# Exploring the interface between a nanobody and CutA

The target is the archaeal divalent-cation tolerance protein CutA.

Target sequence: MAIVKMVTTLPGDWKEFEVGEWGYTLVENLVVACIQIERIRSMYRWDGEVNSEDEWRLTMTTTTEKAPILSKLIQEKSPYDIPQVTWAAIDASDEYSTWTEEVTK

Starting nanobody, numbered sequentially along the chain: QLQLVESGGGLVQPGGSLRLSCEASGFTVSDGDMGWYRQAPGKQRELVAFISDKGNIIYADSVKGRFTISRDNAKNTVYLQMNSLRPEDTAIYYCAKLDIDDTDDTIDYYYYWGKGTPVTVSS

This is the structural model for those sequences.
Amino acid sequence: MAIVKMVTTLPGDWKEFEVGEWGYTLVENLVVACIQIERIRSMYRWDGEVNSEDEWRLTMTTTTEKAPILSKLIQEKSPYDIPQVTWAAIDASDEYSTWTEEVTK
Amino acid sequence: QLQLVESGGGLVQPGGSLRLSCEASGFTVSDGDMGWYRQAPGKQRELVAFISDKGNIIYADSVKGRFTISRDNAKNTVYLQMNSLRPEDTAIYYCAKLDIDDTDDTIDYYYYWGKGTPVTVSS
């Protein structure tokens, strides 16, 4: 089974524990194997202007089989109207791939 | 009651094309999270393509660029256009509807499956 990296963001004015709680349910319910959380600065064009704001980036590792579920949950649970839901199939070591499959079964 | 009926499978030569159809009843496809999955002999069922109720699409890496999922809301039908077919695409293809029941404490999900339509890619 192929491994998927999926990325979303959450508003920078959220406290770290709120971001953690948001992601905890996904891990606890076996939708993702791992969530890496980091603080970032985002720059983007919107309404004719370049905007800059702090955000939390969540990089999630899961399987191709769980990717539709994860994508749907991000769309439903995100505070944004149009959340970032970007993803790629990735290569991983055999041991990591096996672990990822086991903890998302 | 909810039903998913696949059609359009068959025998095709490598490099050929097929269009699979999944006609839904008991719900409206535009409100559903729909996908195509396939199972080759001796292998686990795997995702091929998925389209959410909001139109977000996911493809398996092995089919990206060759297959296209779409829907026709007037016909309540989901399609899988399969181009540049290869022998490794040989499988039974299943239409599926994904239901997710998400609460603060738990996430439950369930797939409703069609009967499948066989696709054989061979000389």

All structures and effects on binding described here are computational predictions, not experimental measurements.

## The far end of CDR2 and the base of CDR3

The first variant, I58L+Y59V, ranks about level with the starting design. In the binder's CDR2 loop, Ile58 rests against the target's Ala67 and Trp87. Leucine keeps the Trp87 contact and trades Ala67 for Ser71, while position 59 only grazes Trp87 as either tyrosine or valine.

Elsewhere, the binder gains hydrogen bonds to CutA's Asn29 and Glu65 and loses its contact with Ala89. Leucine and isoleucine are equally sized and nonpolar, so either may suit the face of a tryptophan. The starting design remains the parent, the best design so far and the one on which the next variant is built.

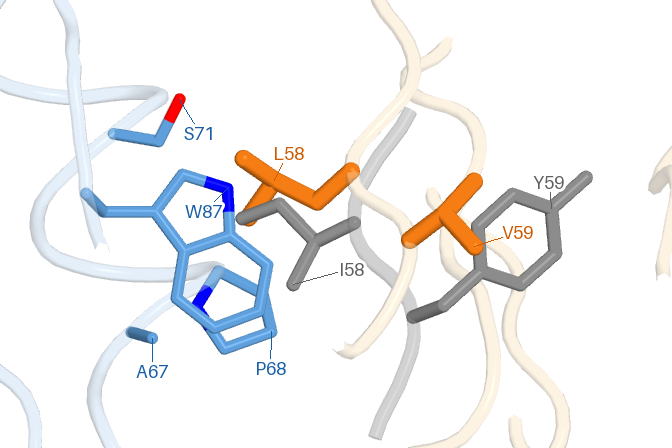
I58L+Y59V near the target's Ala67, Pro68, Ser71 and Trp87, with old side chains in gray, new ones in orange and target residues in blue. Throughout, dashed lines are the polar contacts of just the one model drawn; only those that persist from model to model count as bonds in the text.

Y109V, in CDR3, ranks better than the parent. The binder's Tyr109 lies against Lys66 and Ile69 of CutA, and the smaller valine keeps only Ile69. The rest of the loop adjusts: Ile100 now reaches the target's Leu73, Asp105 forms a backbone hydrogen bond with the target's Asn29, and Leu98 eases away from Ile69. Removing the bulky ring may let CDR3 settle more comfortably against the target helix. Y109V is carried forward.

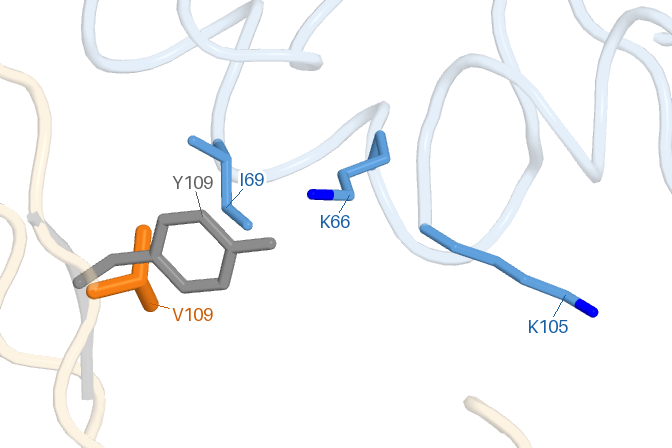
Y109V beside the target's Lys66, Ile69 and Lys105.

I58N scores below this new parent. Here the binder's Ile58 touches Ala67, Pro68 and Trp87 of CutA, and asparagine keeps the last two but loses Ala67. Farther off, the binder's Leu98 regains the target's Ile69, but Ile100 loses the target's Leu73 and Asp53 comes close to the like charge of the target's Glu76. A polar amide is probably a poor match for the nonpolar patch around position 58, since it gives up water and gets little in return.

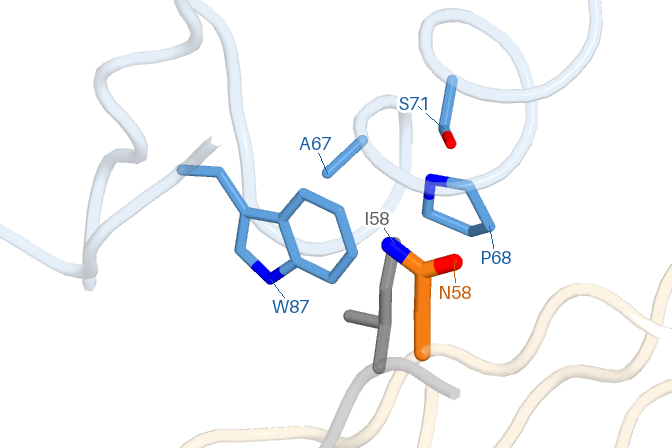
I58N among the target's Ala67, Pro68, Ser71 and Trp87.

The calculation disfavors F50Y+I57W. The binder's ring at position 50 sits on CutA's Pro68 with or without the added hydroxyl, and position 57 only brushes the target's Trp87, even as a tryptophan. The contacts do not explain the drop, and either replacement could be responsible.

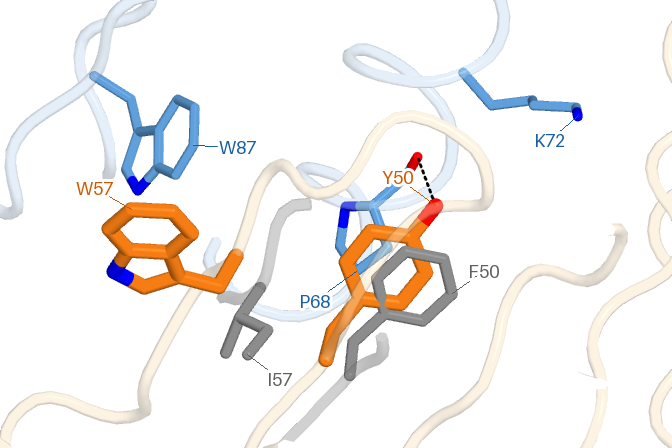
F50Y+I57W with the target's Pro68, Lys72 and Trp87.

## CDR3 and the surface around CutA's Leu73

L98Y+I107R ranks far lower than the parent. The binder's Leu98 makes only glancing contact with the target's Ile69. Ile107, by contrast, nestles among CutA's Thr25, Asn29, Val31 and Leu73, with a backbone hydrogen bond to Asn29. The variant yields no reliable model of the complex, so its new contacts are unknown. A charged arginine in that largely nonpolar site is a plausible cause, though the larger ring at position 98 could also contribute.

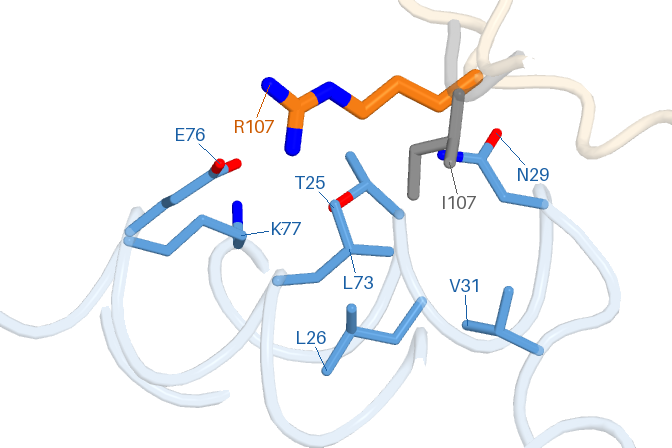
I107R, from L98Y+I107R, with the target's Thr25, Leu26, Asn29, Val31, Leu73, Glu76 and Lys77.

I107A scores far below the parent, and the calculation cannot place the binder with any certainty. In the parent, Ile107 bridges two CutA helices, one carrying Thr25 and Asn29 and the other Leu73. Alanine is also nonpolar and could in principle make the same backbone hydrogen bond, but it offers just a methyl group. This suggests that the site depends on a side chain large enough to fill it.

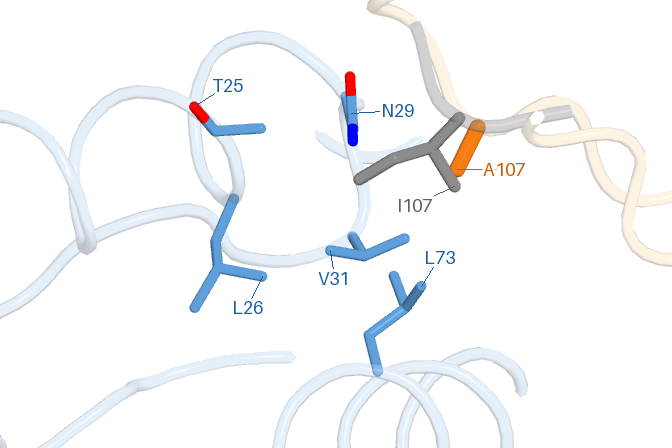
I107A facing the target's Thr25, Leu26, Asn29, Val31 and Leu73.

With I100F+T106K, the design ranks much worse. The binder's Ile100 fits against Ile69, Lys72 and Leu73 along one side of a target helix, whereas Thr106 hardly reaches the target's Asn29. No dependable arrangement emerges for the variant. A rigid phenyl ring may be too large for the space that isoleucine occupies, but its effect cannot be separated from that of the new lysine.

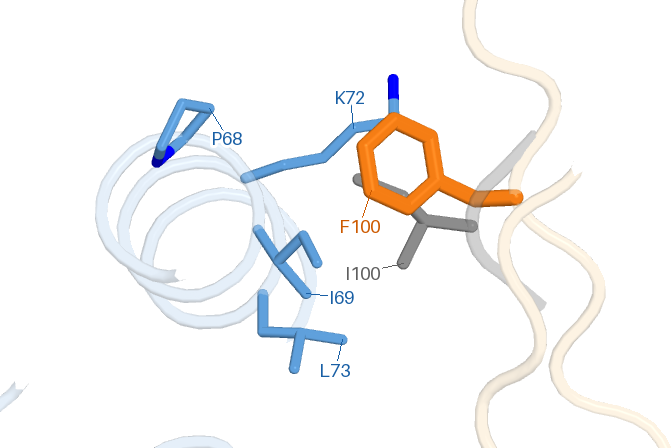
I100F against the target's Pro68, Ile69, Lys72 and Leu73.

I107R on its own gives a far lower predicted affinity. The parent's contacts with CutA's Thr25, Asn29, Val31 and Leu73 give way to a complex too uncertain to interpret. Arginine is therefore enough to cause a large drop without L98Y. It has plenty of bulk, but its length and charged tip probably suit the site much less than a compact, branched hydrocarbon does.

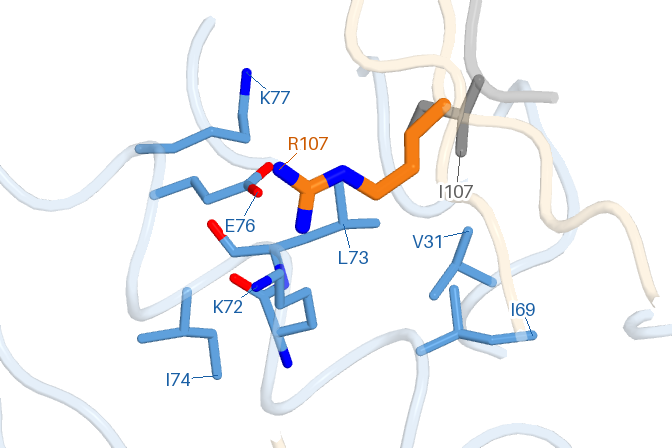
I107R, laid onto the parent's pose, with the target's Val31, Ile69, Lys72, Leu73, Ile74, Glu76 and Lys77.

I107N is strongly disfavored by the calculation, which again finds no convincing way to seat the binder. Asparagine is uncharged and fairly close to isoleucine in size, but it would present an amide to the target's Val31 and Leu73. Taken with alanine and arginine, it suggests that position 107 needs both a suitable shape and a nonpolar surface.

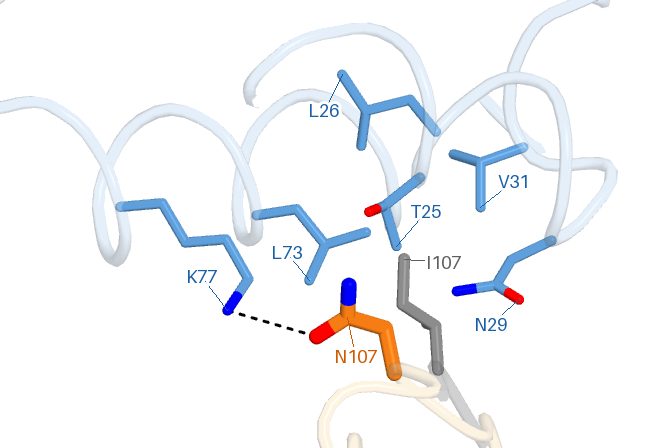
I107N surrounded by the target's Thr25, Leu26, Asn29, Val31, Leu73 and Lys77.

## Along the target helix at Pro68 and Lys72

F50W+D53Y ranks lower than the parent. Tryptophan at binder position 50 still rests on CutA's Pro68. The binder's Asp53, however, forms a salt bridge with the target's Lys72, and tyrosine exchanges that for a faint touch on Gln75. In CDR3, Leu98 gains contacts with the target's Ile69 and Lys72, while Ile107 loses the target's Val31. The missing charge pair is a reasonable explanation, although the larger ring at position 50 may also shift the fit.

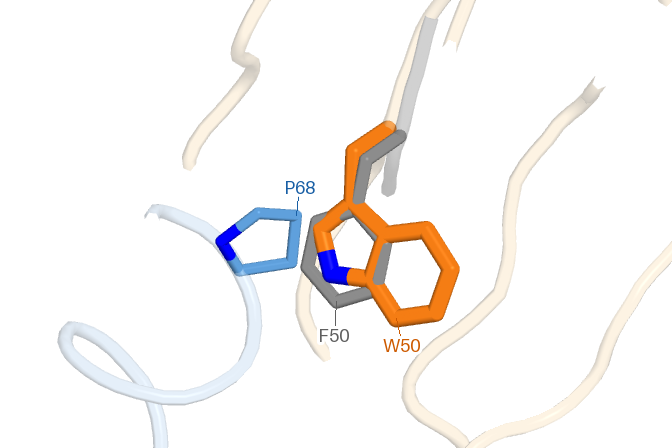
F50W next to the target's Pro68.

I100R+V109I has a much lower predicted affinity and no trustworthy bound structure. In the parent, the binder's Ile100 and Val109 both touch CutA's Ile69, and Ile100 also lies against Lys72 and Leu73. Arginine would bring a positive charge to this mostly nonpolar surface, close to that of Lys72. That seems more disruptive than one extra carbon at position 109, but neither replacement is tested alone.

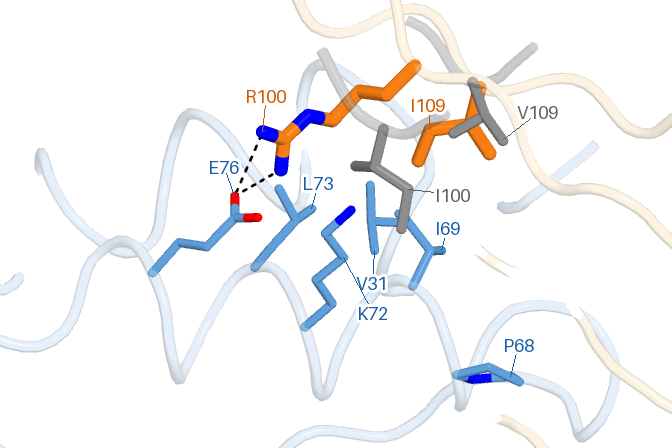
I100R+V109I near the target's Val31, Pro68, Ile69, Lys72, Leu73 and Glu76.

## Loop positions around the rim

M34I+D101K ranks higher than the parent. Neither binder position, 34 in CDR1 or 101 in CDR3, keeps up a contact with CutA before or after the change, so the contacts offer no explanation. An indirect effect on loop shape or overall charge is possible. Both replacements join Y109V in the new parent.

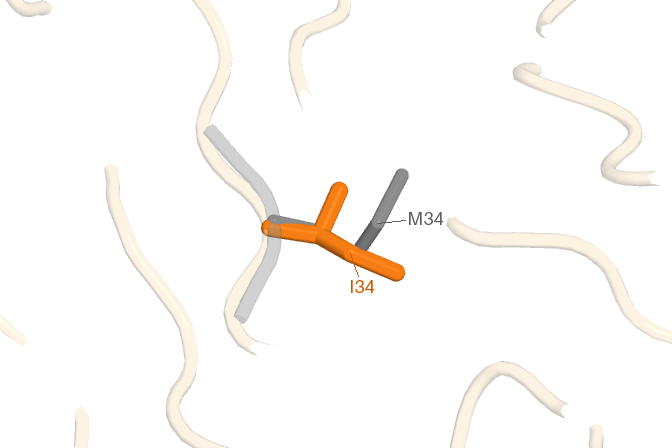
M34I in the binder, with no target residue close enough to be drawn.

I34M+D104A, which restores the methionine and removes a negative charge from CDR3, scores below that parent. Neither position has a lasting contact with the target in either form, but the binder's Asp105 loses its backbone hydrogen bond with CutA's Asn29. The result fits a benefit from Ile34, a role for Asp104 in shaping the loop, or both. The parent keeps Ile34 and Asp104.

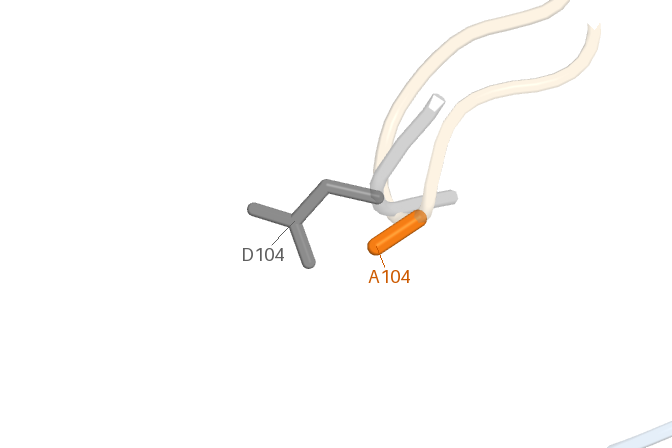
D104A in the binder, with no target residue near enough to show.

G32A+N56D is favored by the calculation. The binder's Asn56 only skims the target's Gln75, whereas aspartate forms a hydrogen bond with it. A carboxylate is a good acceptor for a glutamine amide, which may account for the gain. Binder position 32 has no consistent contact with CutA, though alanine could help by making CDR1 less flexible. The two effects cannot be told apart, and both replacements pass into the parent.

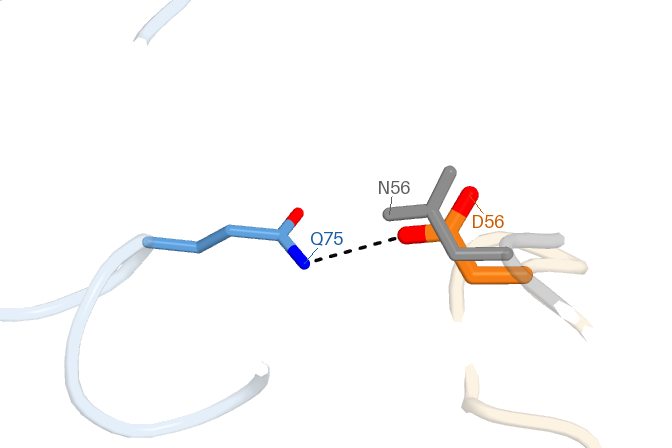
N56D beside the target's Gln75.

## CDR3 from CutA's Asn29 to Lys77

L98N+I107M ranks far worse than the updated parent, and the binder's position on the target becomes uncertain. In the parent, Leu98 lightly touches CutA's Ile69, and Ile107 still sits among the target's Thr25, Asn29, Val31 and Leu73. Methionine is nonpolar but unbranched and more flexible, so the site may need isoleucine's particular shape. Alternatively, a polar residue at position 98 may unsettle the base of CDR3.

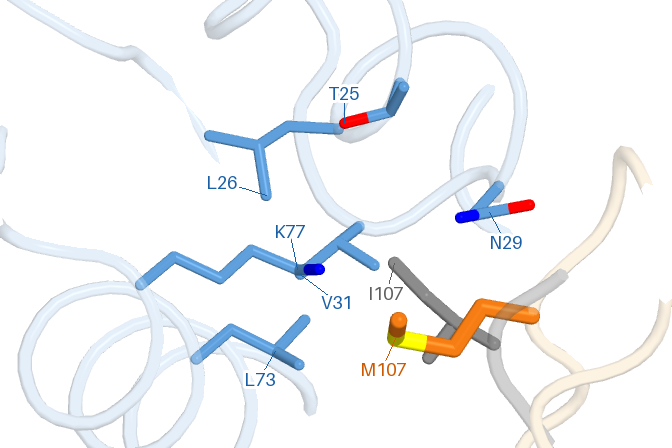
I107M with the target's Thr25, Leu26, Asn29, Val31, Leu73 and Lys77.

For F50Y+D102K, predicted affinity is lower than the parent's. The binder's Asp102 leans on CutA's Leu73 and forms a salt bridge with Lys77. Lysine loses both interactions and puts its own positive charge near Lys77. Nearby, Ile100 slips off the target's Leu73 and Ile107 off the target's Val31, while Tyr50 stays on Pro68. Charge repulsion is a likely contributor, but F50Y also appears in an earlier disfavored variant and may share the cost.

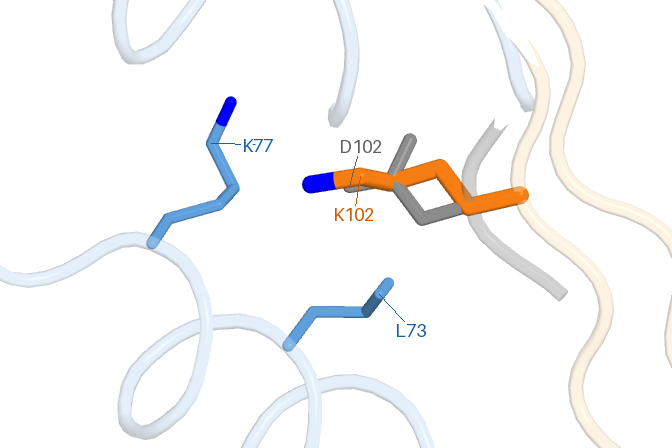
D102K near the target's Leu73 and Lys77.

## The interface as a whole

The best design overall carries G32A+M34I+N56D+D101K+Y109V. It ranks far above the starting nanobody, and its interface is predicted with moderate confidence.

Final sequence: QLQLVESGGGLVQPGGSLRLSCEASGFTVSDADIGWYRQAPGKQRELVAFISDKGDIIYADSVKGRFTISRDNAKNTVYLQMNSLRPEDTAIYYCAKLDIKDTDDTIDVYYYWGKGTPVTVSS

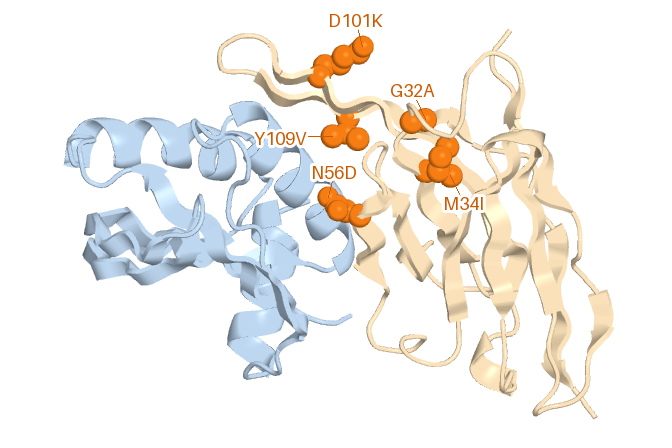
The final complex, with CutA in pale blue, the binder in pale orange and the side chains that differ from the start as orange spheres.

The predictions favor a binder that lays branched, nonpolar CDR3 side chains against CutA's helices. Ile107 has the clearest support: it fills the site formed by the target's Thr25, Asn29, Val31 and Leu73, and alanine, asparagine and arginine each rank far lower. Beside it, Ile100 covers the target's Ile69, Lys72 and Leu73, and valine is favored over tyrosine at position 109. In CDR2, Phe50 rests on the target's Pro68, and an aliphatic residue at position 58 appears to suit the target's Trp87.

Around this core, the favored design presents acidic side chains. The binder's Asp33 and Asp53 pair with CutA's Lys72, Asp102 pairs with Lys77, and Asp56 accepts a hydrogen bond from Gln75. The framework adds Leu47 against the target's Thr64 and Pro68, and Asp61 against Ala89. Ala32, Ile34 and Lys101 belong to favored variants of the binder, but their individual value is unknown.

Above all, the calculations argue against a tiny, polar or charged side chain at binder position 107. With less certainty, because the evidence comes from paired replacements, they also argue against phenylalanine or arginine at 100, larger rings at 50, and giving up the salt bridges at 53 and 102.